Reading a Mixed Greasy and Charged Site on an Iron-Sulfur Protein

The target is a bacterial 4Fe-4S dicluster domain-containing protein, a small fold whose cysteines typically hold iron-sulfur clusters. The chosen site poses a mixed problem: greasy side chains and prolines lie beside acidic residues, so a binder has to bury oil and satisfy charge within a small area. The binder is an antibody Fv, a heavy-chain and a light-chain variable domain. Every structure and every outcome below comes from a prediction model; nothing here was measured at the bench.

Target sequence: MLVIYPKWCKACGICYDLCPQGTLDSDDEGKVYIKYPETCTGCRICELHCPDFAILVTGEPRKAPKAPDK

Starting design: VH: QVQLVQSGAEVKKPGSSVKVSCKASGGTSRYSRDSWVRQAPGQGLEWMGWIFPAAGMDNYAQKFQGRVIITADESSNTAYMELNSLKSEDTAVYYCAKFSVIPAYDSGRYYAQWEAIWGQGTMVTVSS VL: DIVLTQTPLSLPVSLGDQASISCRSSQSLRNSYRTSYLHWYLQKPGQSPKLLIYKVSNRASGVPDRFSGSGSGTDFTLKISRVEAEDLGVYFCSQGRPFQPITFGAGTKLELK

Residues are numbered sequentially along each chain, not by an antibody scheme. In the starting model, heavy-chain Tyr31 and Phe52 cover the target's Ile45, with Phe52 also on Pro20. Light-chain Lys55 and Arg97 pair with the acids Asp17 and Asp25. This design is the first template.

1. Can two aromatic residues be replaced by smaller side chains? The first candidate carries heavy-chain Trp114Asn and light-chain Phe99Ile. Trp114 hydrogen-bonds to and packs against the target's Asp17, while Phe99 covers Leu18, Cys19 and Pro20.
Result: the pair is predicted to diminish binding, and the template stays. Asn114 has only slight contact with Asp17, and Ile99 keeps Leu18 alone. The likely reason is lost contact area, though the two substitutions cannot be separated.

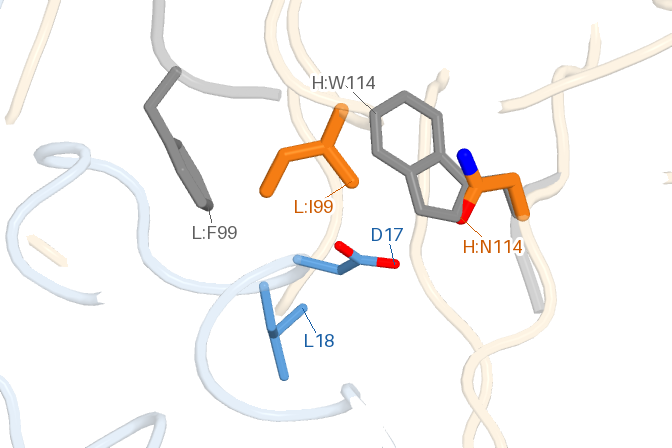
Light-chain Phe99Ile and heavy-chain Trp114Asn near target Asp17 and Leu18, with the old side chains gray, the new ones orange, the target's residues blue, and the old binder laid onto the new pose. Here and below, any dashes link polar atoms that lie close in one sampled model; a bond that most other predictions lack is treated as absent in the text.

2. What if position 99 takes a proline? This candidate combines light-chain Phe99Pro with heavy-chain Gln113Lys. Phe99 has the contacts just described; Gln113 has no steady contact with the target.
Result: the modelled interface improves, and both substitutions enter the template. Pro99 rests on Gln21, neighboring Pro98 gains Pro20, and Lys113 still touches nothing steadily. Light-chain Thr35 loses its hydrogen bond to Ser26. The contacts alone do not explain the gain.

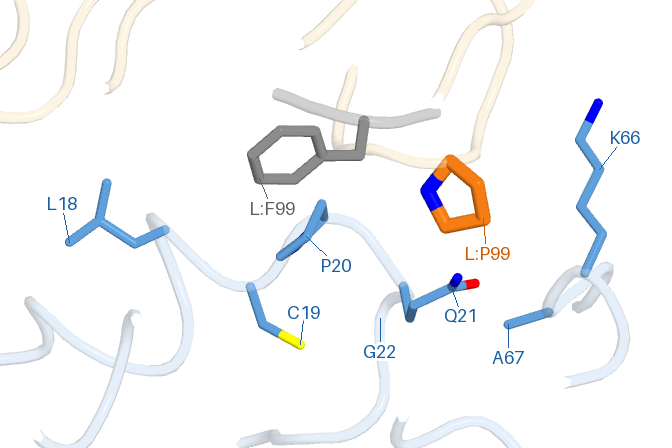
Light-chain Phe99Pro beside target Leu18, Cys19, Pro20, Gln21, Gly22, Lys66 and Ala67.

3. Is there room for a larger residue at heavy-chain position 112, and does light-chain position 97 need its charge? The substitutions are heavy-chain Ala112Ile and light-chain Arg97Asn. Ala112 pairs backbone to backbone with Cys12 and sits against Ile14 and Asp17. Arg97 forms a salt bridge with Asp25, and its side chain hydrogen-bonds to the backbone of Tyr16 and Leu24.
Result: the candidate is predicted to be severely damaging, so the template is unchanged. The model does not settle on a trustworthy placement for either new residue. Isoleucine's extra bulk may not fit where alanine did, but the loss of arginine's charge could matter as much.

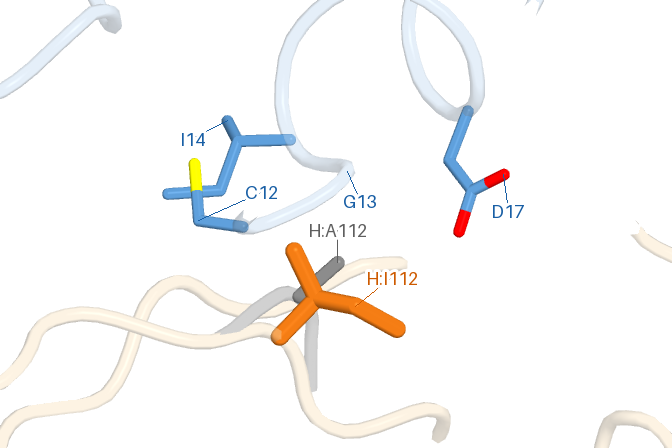
Heavy-chain Ala112Ile near target Cys12, Gly13, Ile14 and Asp17.

4. Can a broader redesign trade aromatic surface for a new charge? Four substitutions arrive together: heavy-chain Tyr31Leu/Pro103Ala/Tyr111Pro and light-chain Tyr37Arg. Tyr31 lies on Ile45 and His49, Pro103 on Ile14 and His49, and Tyr111 only grazes Cys12 and Ile14. Tyr37 hydrogen-bonds to and packs on Asp17.
Result: the calculation strongly disfavors this candidate, and the template holds. Arg37 gains a salt bridge with Asp17 and a side-chain bond to the backbone of Tyr16. Leu31, however, swaps Ile45 for Leu18, Ala103 and Pro111 make only faint contacts, and heavy-chain Tyr110 leaves Pro51. Reduced packing probably outweighs the new charge pair.

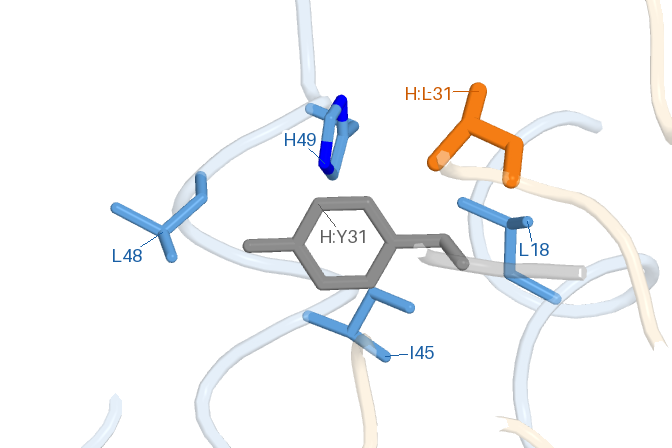
Heavy-chain Tyr31Leu near target Leu18, Ile45, Leu48 and His49.

5. Could an arginine at light-chain position 98 make up for lost tyrosines? This candidate has heavy-chain Tyr31Leu/Asn59Leu and light-chain Tyr37Val/Pro98Arg. Tyr31 and Tyr37 have the roles given above, Asn59 has no steady contact, and Pro98 sits on Pro20.
Result: binding is predicted to diminish, and nothing is carried forward. Arg98 bonds through its side chain to the backbone of Tyr16, Asp17 and Cys19, but Val37 has no steady contact and Leu59 adds none. Arg97 also loses its bonds to the backbone of Tyr16 and Leu24. Arg98 may be competing with Arg97 for the same ground.

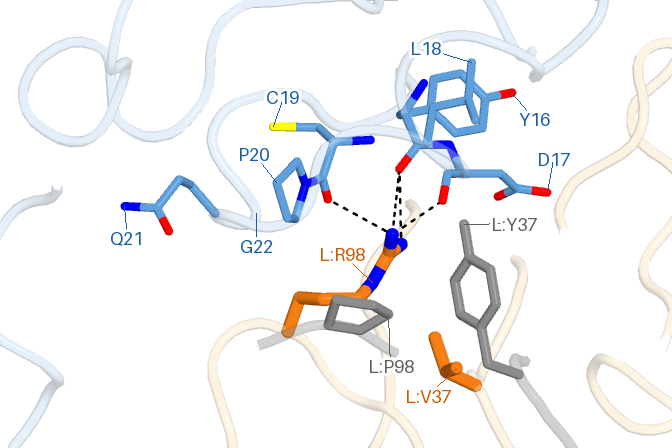
Light-chain Pro98Arg and Tyr37Val around target Tyr16, Asp17, Leu18, Cys19, Pro20, Gln21 and Gly22.

6. How much do two small polar residues contribute? Heavy-chain Ser32Ala is joined by light-chain Asn31Gly. Ser32 has no steady contact, while Asn31 hydrogen-bonds to Asp25.
Result: the change is predicted to be neutral, and the template stays as it was. Neither new residue holds the target steadily, and Arg97 loses its salt bridge with Asp25. In exchange, light-chain Tyr33 bonds to the backbone of Gly22 and packs there, and light-chain Ser32 bonds through its backbone to Lys35. These gains may offset the losses.

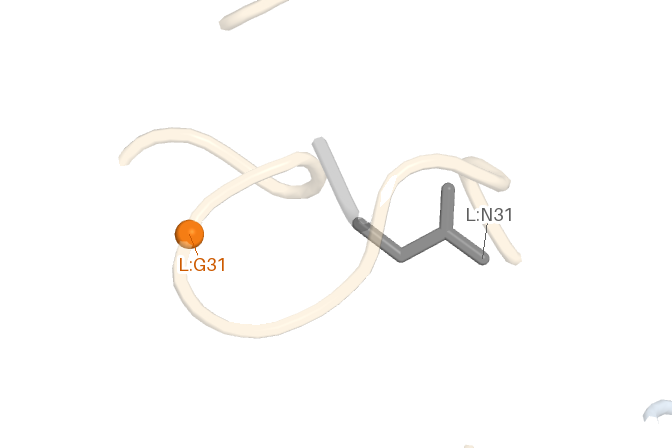
Light-chain Asn31Gly, with the old binder laid onto the new pose and no target residue close enough to be drawn.

7. Does adding aromatic surface to the light chain help? The substitutions are light-chain Gln27Trp/Gln100Tyr, both at positions without steady target contact.
Result: the pair is tolerated, with essentially no predicted change, and it is not adopted. Tyr100 reaches Pro68, Asp69 and Lys70, while Trp27 finds nothing. Meanwhile heavy-chain Phe52 loses Ile45 and Ala112 loses its backbone pairing with Cys12, which may cancel the new contact.

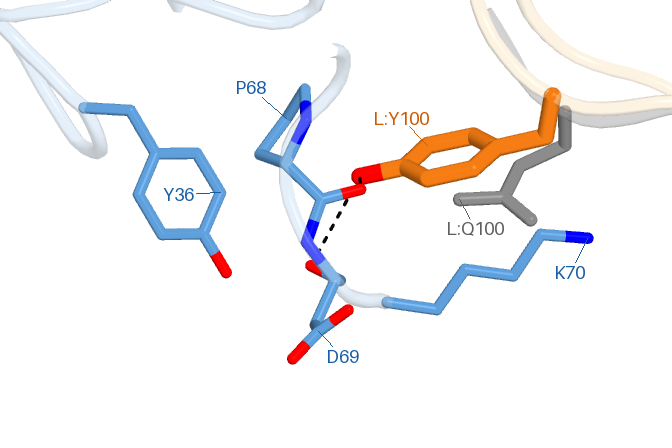
Light-chain Gln100Tyr near target Tyr36, Pro68, Asp69 and Lys70.

8. Near so many acids, would two more arginines be useful? This candidate tests light-chain Ser32Arg/Pro98Arg. Ser32 hydrogen-bonds to Asp25, and Pro98 covers Pro20.
Result: the modelled interface deteriorates, and the template remains. Arg98 again bonds to the backbone of Tyr16, Asp17 and Cys19, whereas Arg32 only brushes Asp25 and Tyr33 of the target. Arg97 loses its salt bridge and both backbone bonds. Crowding positive charges together plausibly displaces the arginine already at work.

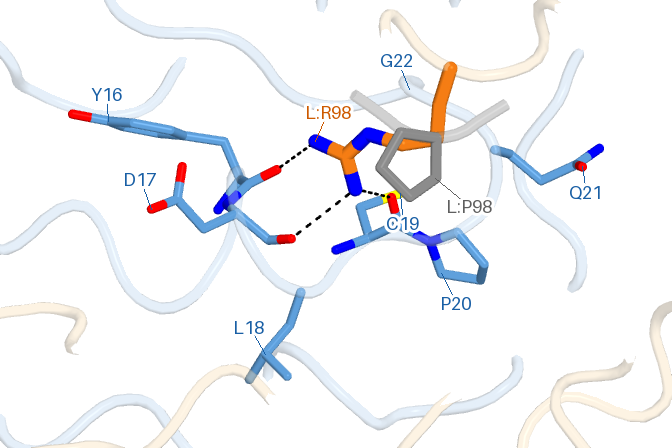
Light-chain Pro98Arg around target Tyr16, Asp17, Leu18, Cys19, Pro20, Gln21 and Gly22.

9. Can small polar residues replace large ones at the rim? Heavy-chain Met57Ser is paired with light-chain Tyr33Asn. Met57 lies on Pro20 and Gln21; Tyr33 packs on Ser26 and bonds to it through its own backbone.
Result: the candidate is predicted to be advantageous and becomes the new template. Ser57 keeps Pro20 and adds a hydrogen bond to Gln21, while Asn33 stays packed on Ser26 and now bonds to it through its side chain. Heavy-chain Trp50 gains Pro20, Ala55 gains Cys43, and Asp58 forms a backbone bond to Lys66. Short polar side chains probably suit these polar neighbors.

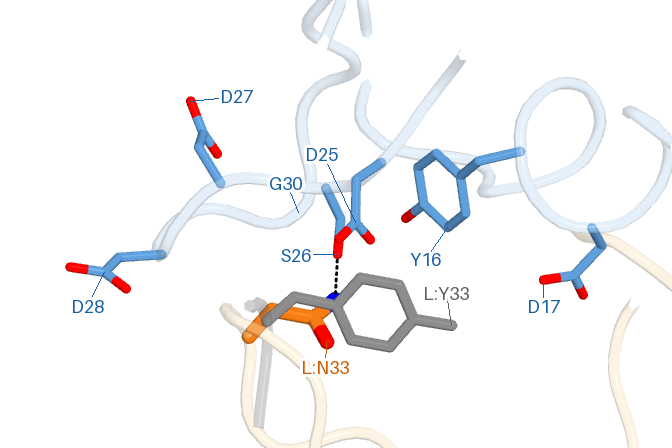
Light-chain Tyr33Asn near target Tyr16, Asp17, Asp25, Ser26, Asp27, Asp28 and Gly30.

10. Would greasier side chains do better at two heavy-chain positions? The substitutions are heavy-chain Ser57Val/Tyr110Leu. Ser57 has the contacts just gained, and Tyr110 covers Pro51.
Result: the pair is disfavored by the calculation, so the template is kept. Val57 retains Pro20 but not the bond to Gln21, and Asp58 loses Lys66. Leu110 actually broadens its contact to Cys12, Ile14 and Pro51. Valine cannot hydrogen-bond through its side chain, which may account for part of the loss.

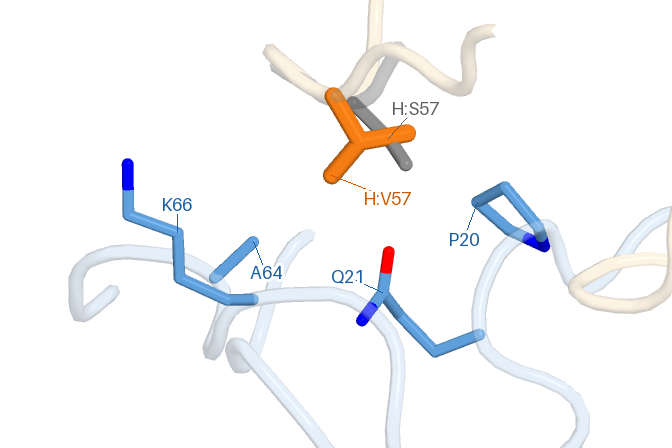
Heavy-chain Ser57Val near target Pro20, Gln21, Ala64 and Lys66.

11. Is tryptophan needed at heavy-chain position 50, and does a positive charge suit light-chain position 100? The candidate carries heavy-chain Trp50Phe and light-chain Gln100Lys. Trp50 rests on Pro20, and Gln100 now sits against Asp69.
Result: no meaningful change is predicted, and the template stands. Phe50 has no steady contact, and Lys100 remains on Asp69. Arg97 regains its bond to the backbone of Tyr16 as Pro98 leaves Pro20, so gains and losses may balance.

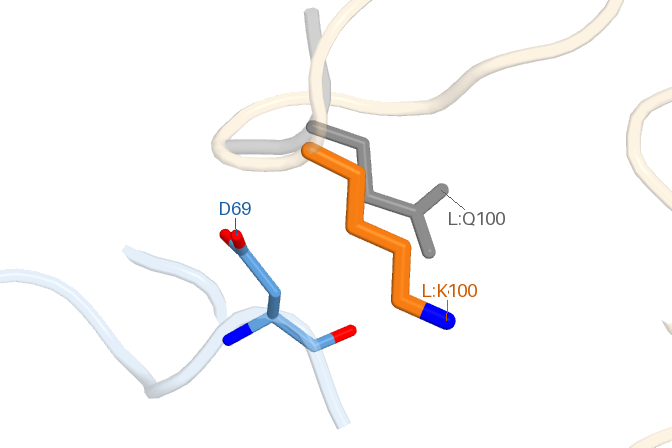
Light-chain Gln100Lys beside target Asp69.

12. What does a combined adjustment of both chains do? The substitutions are heavy-chain Pro103Leu and light-chain Val56Ala/Gln100Asn/Pro101Lys. Pro103 covers Ile14 and His49, Gln100 sits on Asp69, and Val56 and Pro101 have no steady contact.
Result: the set is predicted to boost binding, and all four become part of the template. Leu103 holds Ile14 and trades His49 for Pro51. Asn100 keeps Asp69 and adds a side-chain bond to the backbone of Lys70. Lys101 touches Asp69 lightly, and Ala56 touches nothing. Leucine's fit against greasy neighbors is one plausible contributor, but no single substitution can claim the gain.

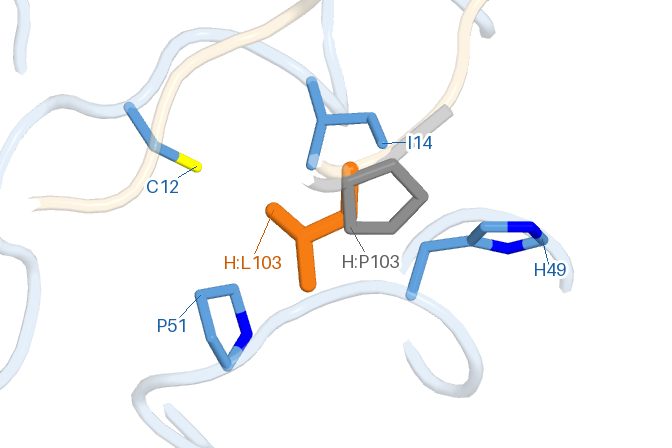
Heavy-chain Pro103Leu near target Cys12, Ile14, His49 and Pro51.

13. Can a charge be removed from each chain? Heavy-chain Asp58Ala comes with light-chain Lys55Gln. Asp58 bonds to Lys66 through its backbone, and Lys55 forms a salt bridge with Asp17.
Result: the pair is predicted to be strongly deleterious, and the template is retained. Gln55 still hydrogen-bonds to Asp17 but has no charge to pair with it. Ala58 has no steady contact, and Trp50 and Ser57 both leave Pro20. Since alanine also has a backbone, the contacts do not fully explain the loss at position 58.

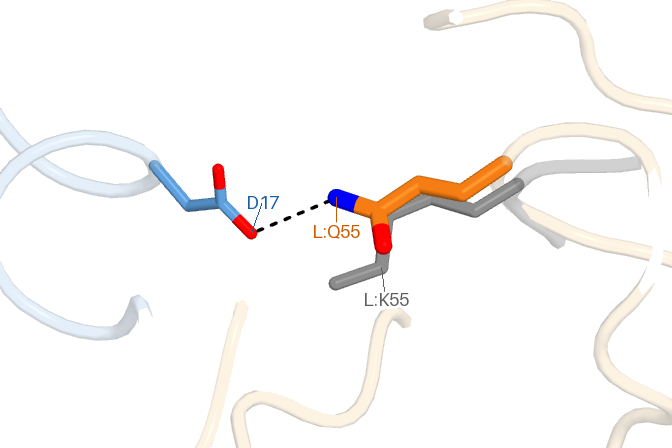
Light-chain Lys55Gln beside target Asp17.

14. Does the greasy heavy-chain patch tolerate a remake? The candidate has heavy-chain Tyr31Lys/Phe52Gly/Ala54Val/Ala55Asp. Tyr31 covers Ile45 and His49; Phe52 covers Leu18, Pro20 and Ile45; Ala54 grazes Cys43 and Ile45; Ala55 packs on Pro20 and Cys43.
Result: binding is predicted to fall sharply, and the template is untouched. Lys31 and Gly52 have no steady contact, Asp55 only skims Gln21, and Val54 gains Ile45. Trp50 and Ser57 also lose Pro20. The likely cause is that the greasy patch loses its aromatic cover.

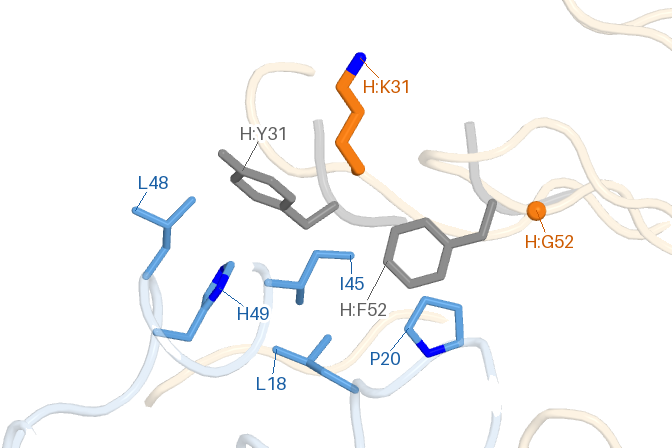
Heavy-chain Tyr31Lys and Phe52Gly near target Leu18, Pro20, Ile45, Leu48 and His49.

15. Is the tyrosine hydroxyl needed at heavy-chain position 31, and can methionine stand in for arginine at light-chain position 97? The substitutions are heavy-chain Tyr31Phe and light-chain Arg97Met. Tyr31 packs on Ile45 and His49. Arg97 pairs with Asp25 and also lies against Lys70, despite the like charges.
Result: the candidate is predicted to be damaging, and the template survives. Phe31 keeps both contacts and adds Leu48, whereas Met97 merely grazes Tyr16. Methionine cannot form the salt bridge with Asp25, which is the more visible loss.

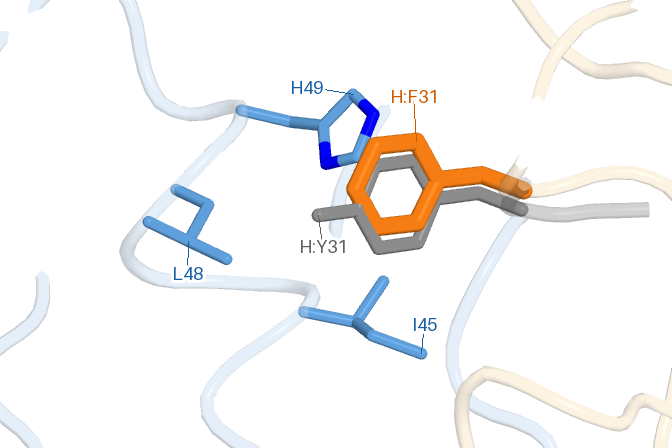
Heavy-chain Tyr31Phe near target Ile45, Leu48 and His49.

The overall best is therefore the template formed by the twelfth candidate, predicted to bind far better than the starting design.

Final design: VH: QVQLVQSGAEVKKPGSSVKVSCKASGGTSRYSRDSWVRQAPGQGLEWMGWIFPAAGSDNYAQKFQGRVIITADESSNTAYMELNSLKSEDTAVYYCAKFSVILAYDSGRYYAKWEAIWGQGTMVTVSS VL: DIVLTQTPLSLPVSLGDQASISCRSSQSLRNSNRTSYLHWYLQKPGQSPKLLIYKASNRASGVPDRFSGSGSGTDFTLKISRVEAEDLGVYFCSQGRPPNKITFGAGTKLELK

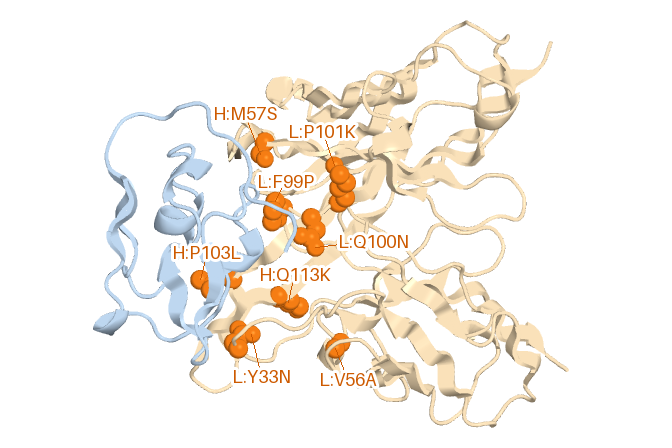
The whole final complex, target pale blue and binder pale orange, with side chains that differ from the start shown as orange spheres.

What does this target want from a binder? The predictions favor aromatic cover from heavy-chain Tyr31 and Phe52 over Leu18, Pro20 and Ile45, with small Ala55 alongside. Every replacement tried at Tyr31 came in a losing candidate, though always with other changes. Heavy-chain Leu103 suits Ile14 and Pro51, and Ala112 is best left small. Around Asp17, the model favors keeping Trp114, Tyr37 and the positive Lys55; near Asp25, it favors Arg97. At the polar rim, Ser57 and Asn33 offer short hydrogen-bonding side chains, and Asn100 suits Asp69 and Lys70, although position 100 also tolerated tyrosine and lysine. Light-chain Pro99 belongs to the favored design for reasons the contacts leave open. What to avoid is stripping the aromatic patch, neutralizing the working positive charges, or placing an arginine at light-chain position 98, where new bonds twice accompanied a predicted loss. Most of these lessons rest on combined substitutions, so they are guides for single-change tests, not settled rules.